# Side-chain choices for a minibinder against MraZ

The site considered here, on the transcriptional regulator MraZ from the Patescibacteria group, mixes aromatic and aliphatic side chains with many acidic ones. A binder has to cover the nonpolar surface while leaving the neighbouring charges either access to water or a suitable partner. The starting design is a helical minibinder of 69 residues. All structures and binding outcomes described are computed, and none comes from an experiment.

Target sequence: MFLGTYCPNLIGKGRIALPKKIREQLVSNKIVLTVGFEKCIFGFDEKDWEEIVKPELSRPFFSDAEGRDLRRKMCMEAMVIKLGAQGRIVIPEAMMEYAGIKDKLTLIGAGDHFEIWENSRWVEYKKKIEKENI

Starting binder sequence: GALTVAERRSNEAYLRRFYKWVQSKMTSAEKWHKFRQYARERGITSIDEMWAAYRRFERELMDRYEREQ

Computed backbone of the complex, before any changes:
Amino acid sequence: MFLGTYCPNLIGKGRIALPKKIREQLVSNKIVLTVGFEKCIFGFDEKDWEEIVKPELSRPFFSDAEGRDLRRKMCMEAMVIKLGAQGRIVIPEAMMEYAGIKDKLTLIGAGDHFEIWENSRWVEYKKKIEKENI
Amino acid sequence: GALTVAERRSNEAYLRRFYKWVQSKMTSAEKWHKFRQYARERGITSIDEMWAAYRRFERELMDRYEREQ
């Protein structure tokens, strides 16, 4: 399971080292990055994506319009990313633009996946959920 | 003062216990299937709406976890 909150340094355009605690939970030497639900990036172990997530989200939706938009976005924009030395990855430019990431990002463990957020957007999200729960 | 619900539920030790409890109740495939059904029942198709639904779905699981403790 993926846990913790991290702020890895951006090294050039889209290059980060995955946090050690995140990398240690990977079974594959590849991950899948896709568009997340809140203008963030979702990250999965490639095995979990191929065997669990993609099959569940790709189920037929003939009379179910609500699933077509999600499936289209997540599957069409999903990218297989090979881990480099020290768990380094290159986040695709299109995903960096989608998430609004220019210089600071926050990576969080979310159990069965991890998420990559633009840092100020993450801070705003945390403030929102704190206000809603008081 | 006391931690808010959101502050308590963002704690790493809490999340470790919560996700272990989720794994004891369902497989990852069953969780994603249940979320898909949760969203379908609510007519949700946009990315922005899916976010609110997913976070609400997880909060409902956390409510159940806490009741069972």

Each variant is made from the running best, initially the starting design, and compared with it. Replacements always refer to the binder.

## Q23L

Binder Q23, in helix 2, only grazes target M1. Replacing it with leucine is predicted to impair binding severely. The variant cannot be placed reliably on the target, and the glutamine's marginal contact does not explain so large a loss.

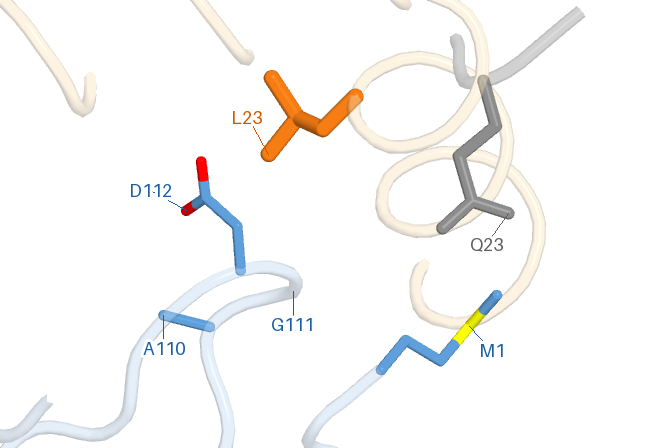
Q23L, overlaid on the earlier design's pose near target M1, A110, G111 and D112, with the old side chain gray, the new one orange and target residues blue. Throughout, dashed lines are the polar contacts of just the one model drawn; the text follows the consensus of the predictions, so the two can differ.

## R59P

Proline replaces binder R59, a helix 4 residue in faint contact with target N133. The modelled interaction gets much weaker, and no dependable binding geometry emerges. Proline lacks the backbone amide hydrogen that a helix uses for hydrogen bonding, so distortion of helix 4 is a likelier cause than the missing contact.

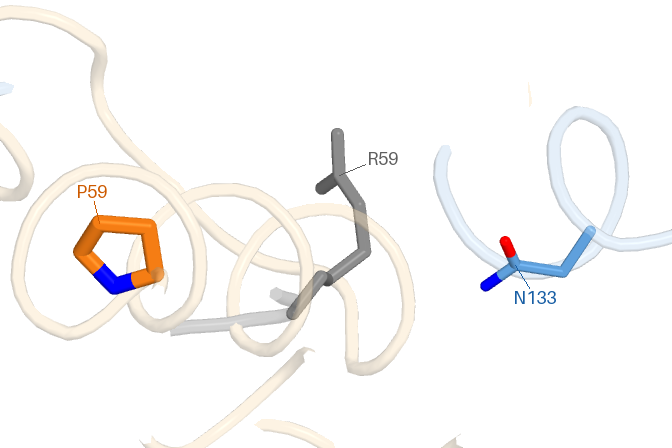
R59P, superimposed on the earlier design's pose beside target N133.

## Y19N + W32Y

Binder Y19, in helix 2, rests against target M1, L3, A110 and G111 and hydrogen-bonds to the A110 backbone. Binder W32, in helix 3, meets target F44, V53, E56, L57 and D112, with a hydrogen bond to D112. Changing them to asparagine and tyrosine, respectively, is predicted to be strongly deleterious.

The arrangement of the complex becomes uncertain. Both replacements shrink a well-connected aromatic residue and probably cost buried surface, but their shares of the loss cannot be separated.

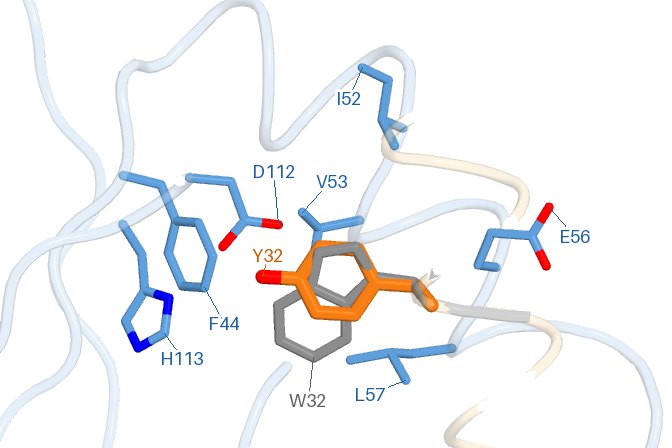
W32Y, laid over the earlier design's pose among target F44, I52, V53, E56, L57, D112 and H113.

## R55A

In helix 4, binder R55 forms a salt bridge with target E115 and a hydrogen bond with target Y125. The alanine variant is inferior by the score and has no convincing bound position. A methyl group can make neither polar interaction and is probably too short to offer much nonpolar contact in exchange.

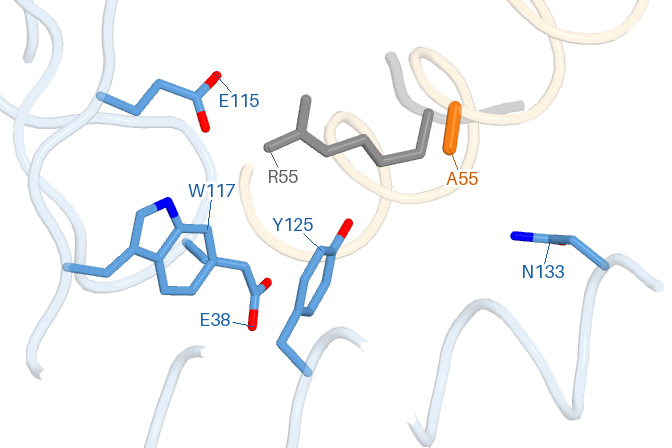
R55A with target E38, E115, W117, Y125 and N133.

## W32Q

Glutamine replaces binder W32, removing the indole that lies against target F44, V53 and L57 and hydrogen-bonds to target D112. The modelled interaction becomes far weaker, with no reliable placement of the binder. Glutamine can also donate a hydrogen bond, so this single replacement suggests that the broad, flat ring system is what the position needs.

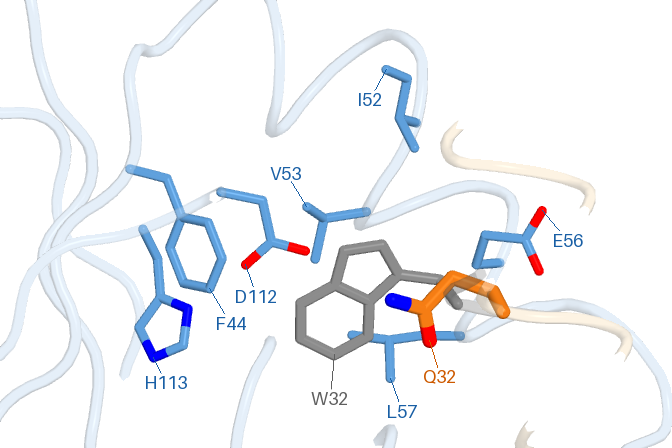
W32Q amid target residues including F44, I52, L57, D112 and H113.

## W32V + H33R

Valine takes the place of binder W32, between target F44, L57 and D112, while arginine replaces its helix 3 neighbour H33, a hydrogen-bond partner of target E56. The pair is predicted to impair binding.

No trustworthy pose is available to inspect. Valine is nonpolar but presumably too small to fill the indole's space. The loss is milder than with W32Q, though either replacement could account for that difference.

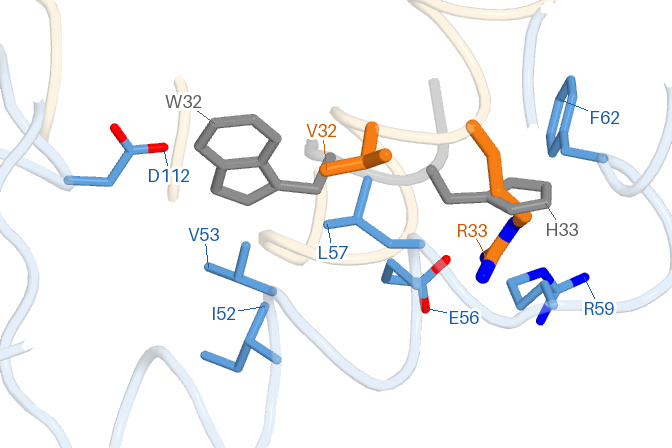
W32V + H33R with target I52, V53, E56, L57, R59, F62 and D112.

## R36F

Binder R36, in helix 3, lies against target R59 and F61. With phenylalanine here, the modelled interaction gets stronger, and R36F is carried forward in the running best.

The ring contacts target L57, F62 and L70. Binder W32 trades target V53 and E56 for F37 and H113, while binder Y19 loses its hydrogen bond to the target backbone. The likely benefit is that a nonpolar ring now meets nonpolar surface, where previously a positive charge sat beside a target arginine.

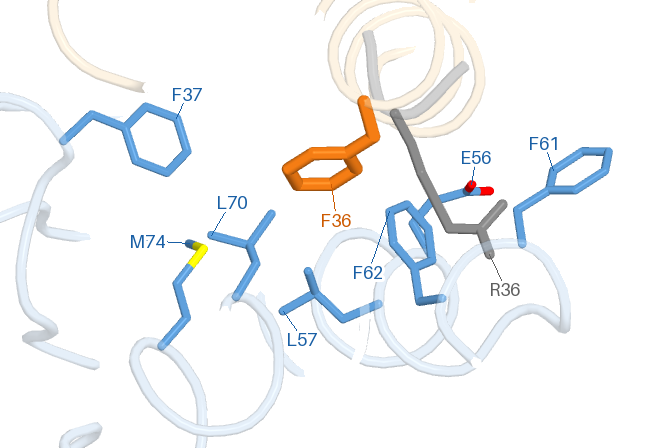
R36F with target F37, E56, L57, F61, F62, L70 and M74.

## S28N

Binder S28, also in helix 3, touches target I52 and D112 and hydrogen-bonds to the latter. Asparagine is predicted to improve binding, so the running best now contains S28N + R36F.

The new amide stays against target D112 but hydrogen-bonds to target D48. Binder A29 also reaches target E51, and binder Y19 recovers its backbone hydrogen bond. Asparagine extends farther than serine, which plausibly helps it donate to a different carboxylate on this acidic edge.

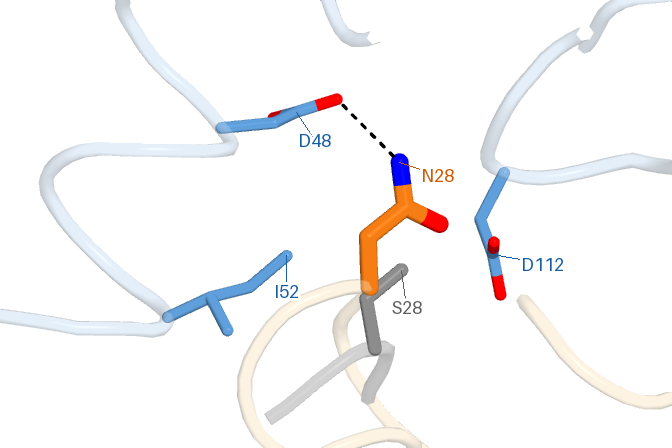
S28N beside target D48, I52 and D112.

## Y19L

Leucine replaces binder Y19, which now covers target L3, A110 and G111 and hydrogen-bonds to the A110 backbone. By the score, this variant is far inferior.

Leucine touches the same residues without the hydrogen bond, and the bond from binder N28 to target D48 also disappears. Since R36F improves the prediction despite losing the tyrosine's hydrogen bond, that bond is unlikely to be the whole explanation. A flat ring may fit against the target's alanine and glycine better than a branched chain does.

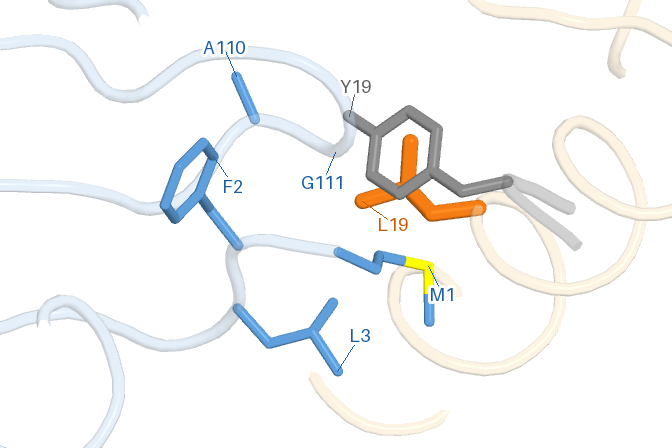
Y19L against target M1, F2, L3, A110 and G111.

## Q23Y

Binder Q23, still at the fringe of target M1, becomes tyrosine. The replacement is predicted to be highly deleterious.

The ring only skims target M1, G111 and D112. Binder K20 loses contact with target M1, while binder R9 gains contacts with target I129 and I134. The added bulk may shift the binder without finding a fit of its own, but the contacts give no clear cause.

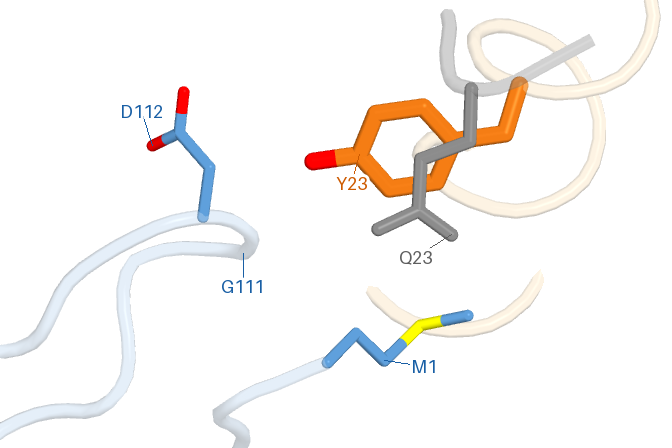
Q23Y near target M1, G111 and D112.

## W51D

In helix 4, binder W51 contacts target F37, E38 and Y125 and donates a hydrogen bond to E38. Aspartate makes the modelled interaction much weaker.

It keeps the same neighbours and hydrogen-bonds to target Y125, but brings a negative charge close to target E38. Repulsion, together with the cost of shielding a carboxylate from water beside aromatic rings, probably outweighs the new bond.

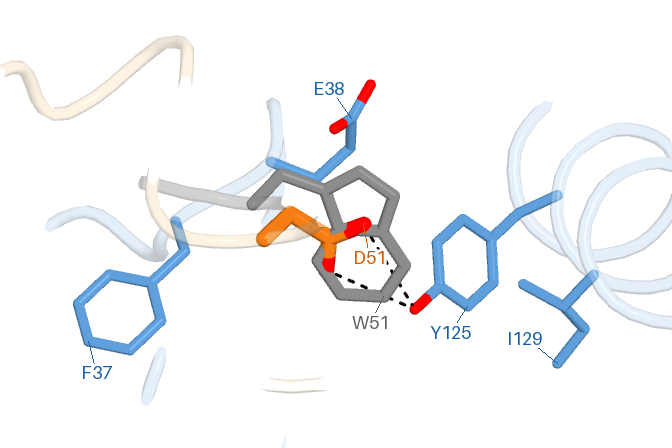
W51D with target F37, E38, Y125 and I129.

## E12L + R40S

Binder E12, in helix 2, leans on target L3. Binder R40, in helix 3, touches target G67 and forms a salt bridge with target D64, although target R59 and R71 are close by. Replacing them with leucine and serine, respectively, is predicted to impair binding greatly.

The leucine retains contact with target L3, whereas the serine meets target F61 and the salt bridge is gone. Binder N28 also loses its hydrogen bond to target D48. The missing ion pair is a plausible cause, but neither replacement is tested alone.

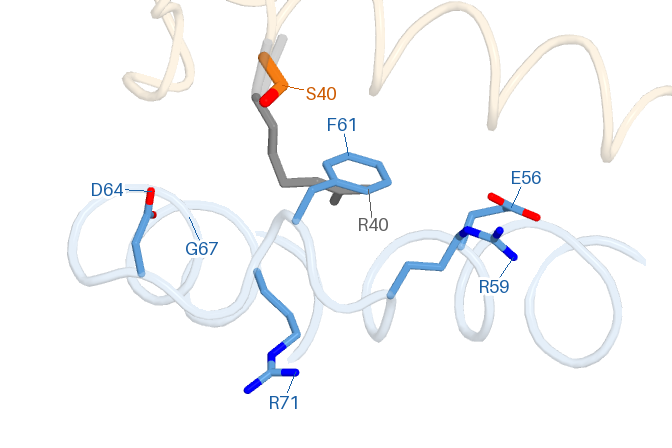
R40S among target E56, R59, F61, D64, G67 and R71.

## W51G + R55L

Glycine replaces binder W51, removing the ring from target F37, E38 and Y125. One helical turn away, leucine replaces binder R55, which in the running best forms a salt bridge with target E132. Together they are predicted to be beneficial, and both join S28N + R36F in the running best.

The glycine has little contact with target F37 and E38, while the leucine settles against target I129 and I134. Binder R9 and R59 gain hydrogen bonds to the backbone of target I134 and N133, respectively, and binder Y19 again loses its backbone bond. Closer engagement of the target's C-terminal end may explain the gain, which belongs to the pair as a whole. The result also suggests that W51D suffers more from its charge than from losing the ring.

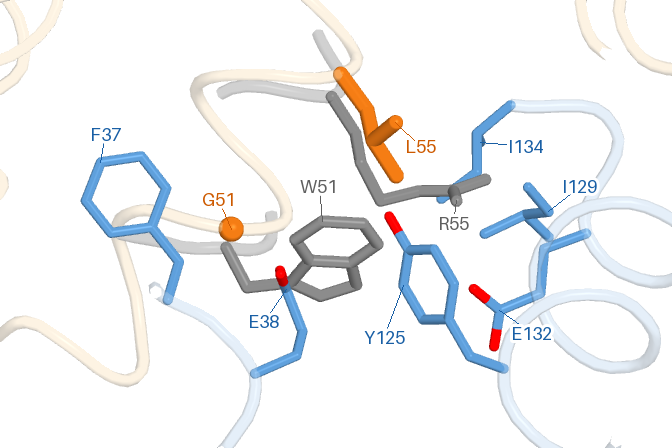
W51G + R55L with target F37, E38, Y125, I129, E132 and I134.

## T45N

Binder T45 sits in the loop between helices 3 and 4, against target E66. Asparagine is predicted to be neutral and is not carried forward. It keeps the same contact, suggesting that either small polar side chain serves here.

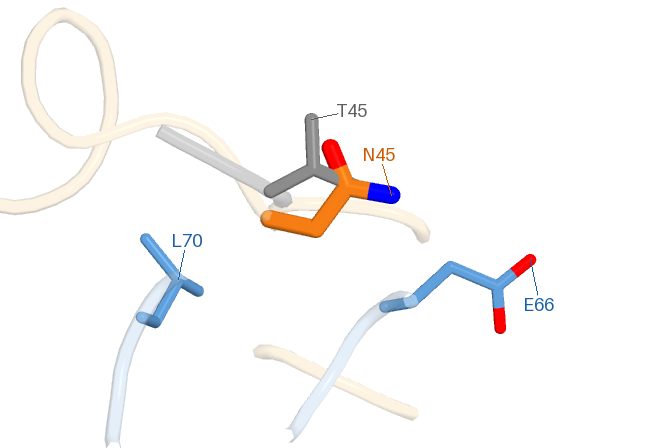
T45N beside target E66 and L70.

## E12D + F36Y

This variant shortens binder E12, which touches target L3, and adds a hydroxyl to binder F36, now against target L70 and M74. The modelled interaction weakens sharply.

The aspartate only brushes target L3 and G4. The tyrosine contacts target F61 and L70 but no longer M74, and binder W32 loses target F42. A hydroxyl may be poorly accommodated in this nonpolar patch, and reduced coverage of target L3 could add to the cost. Neither effect is isolated.

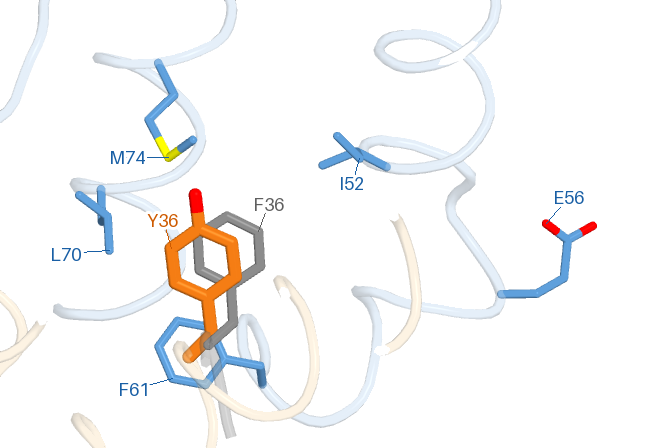
F36Y with target I52, E56, F61, L70 and M74.

## Q23L + L55R

Leucine replaces binder Q23, at the edge of target M1, and arginine returns in place of binder L55, which contacts target I129 and I134. The variant is about level by the score, leaving the running best unchanged.

Binder L23 remains peripheral. The arginine forms salt bridges with target E38 and E132, hydrogen-bonds to target Y125 and lies along Y125 and I129, plausibly making up for the leucine's packing. Q23L alone is strongly deleterious in the modelled starting design, so either its cost depends on the surrounding sequence or the arginine offsets it.

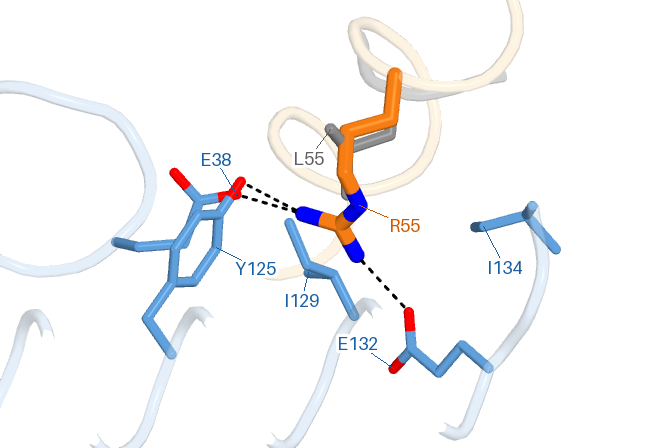
L55R among target E38, Y125, I129, E132 and I134.

## E12R

Arginine reverses the charge of binder E12, next to target L3. Predicted binding is essentially unchanged, and the running best keeps glutamate.

The arginine makes only light contact with target L3, G4 and Y6. Neither a negative charge nor close packing seems essential here. That points toward R40S and F36Y in the earlier paired losses, without proving either responsible.

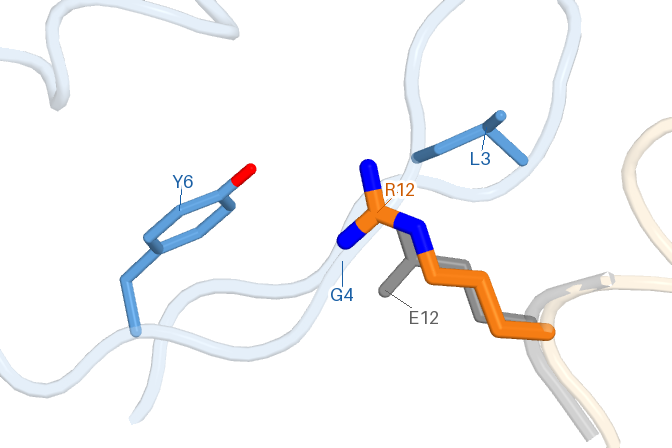
E12R near target L3, G4 and Y6.

## D48R

Binder D48, in helix 4, has no persistent contact with the target. Its replacement by arginine is predicted to be deleterious, so aspartate stays.

The arginine scarcely reaches target F37, while binder V5, R9 and L55 all lose their contacts with target I134. The effect appears indirect. An acidic residue near the start of a helix often stabilizes it, so reversing the charge may alter how helix 4 sits.

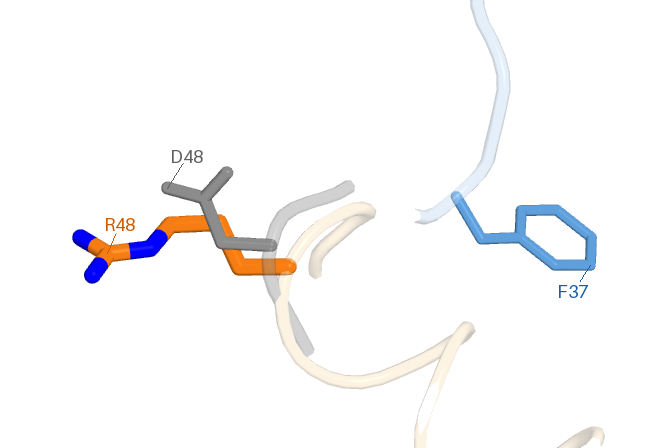
Binder replacement D48R near target F37.

## S28N + R36F + W51G + R55L

The best design in the series carries these four replacements, and its modelled interaction is far stronger than that of the starting design.

Final binder sequence: GALTVAERRSNEAYLRRFYKWVQSKMTNAEKWHKFFQYARERGITSIDEMGAAYLRFERELMDRYEREQ

Its interface is predicted with confidence. Helix 2 covers the target's N-terminus, helices 3 and 4 surround target F37, and helices 1 and 4 hold the target's C-terminal end.

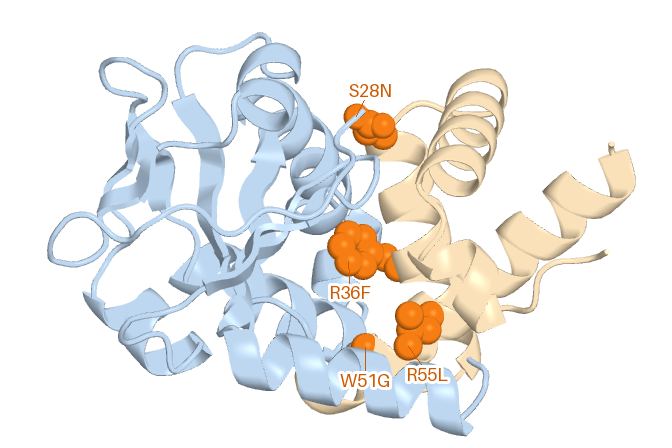
The whole final complex, with the target pale blue, the binder pale orange and side chains that differ from the start shown as orange spheres.

## What the predictions favor at this site

The predictions favor an interface built on aromatic side chains. Binder position 32 calls for tryptophan, which in the final model meets target F37, F42, F44, I52 and H113 and hydrogen-bonds to target D112. Position 19 prefers tyrosine to leucine over target L3, A110 and G111, and position 36 prefers phenylalanine to arginine, reaching target L70 and M74. Binder F35, I47, M50 and Y54 also contact target F37, although no variant tests them.

Around this core, the models favor polar partners for the target's acids. Binder N28 donates a hydrogen bond to target D48. Binder R40 pairs with target D64 and binder K31 with target D112, though the former is changed only in a double variant and the latter never. At binder position 55, leucine combined with glycine at 51 is favored, and arginine remains a plausible alternative. Binder positions 12 and 45 tolerate arginine and asparagine, respectively.

The predictions argue against shrinking binder Y19 or W32, placing a carboxylate at binder position 51 beside target E38, trimming binder position 55 to alanine, or putting proline in helix 4. They also counsel care with binder Q23 and D48, where a replacement can weaken predicted binding even though the original side chain has little or no contact with the target.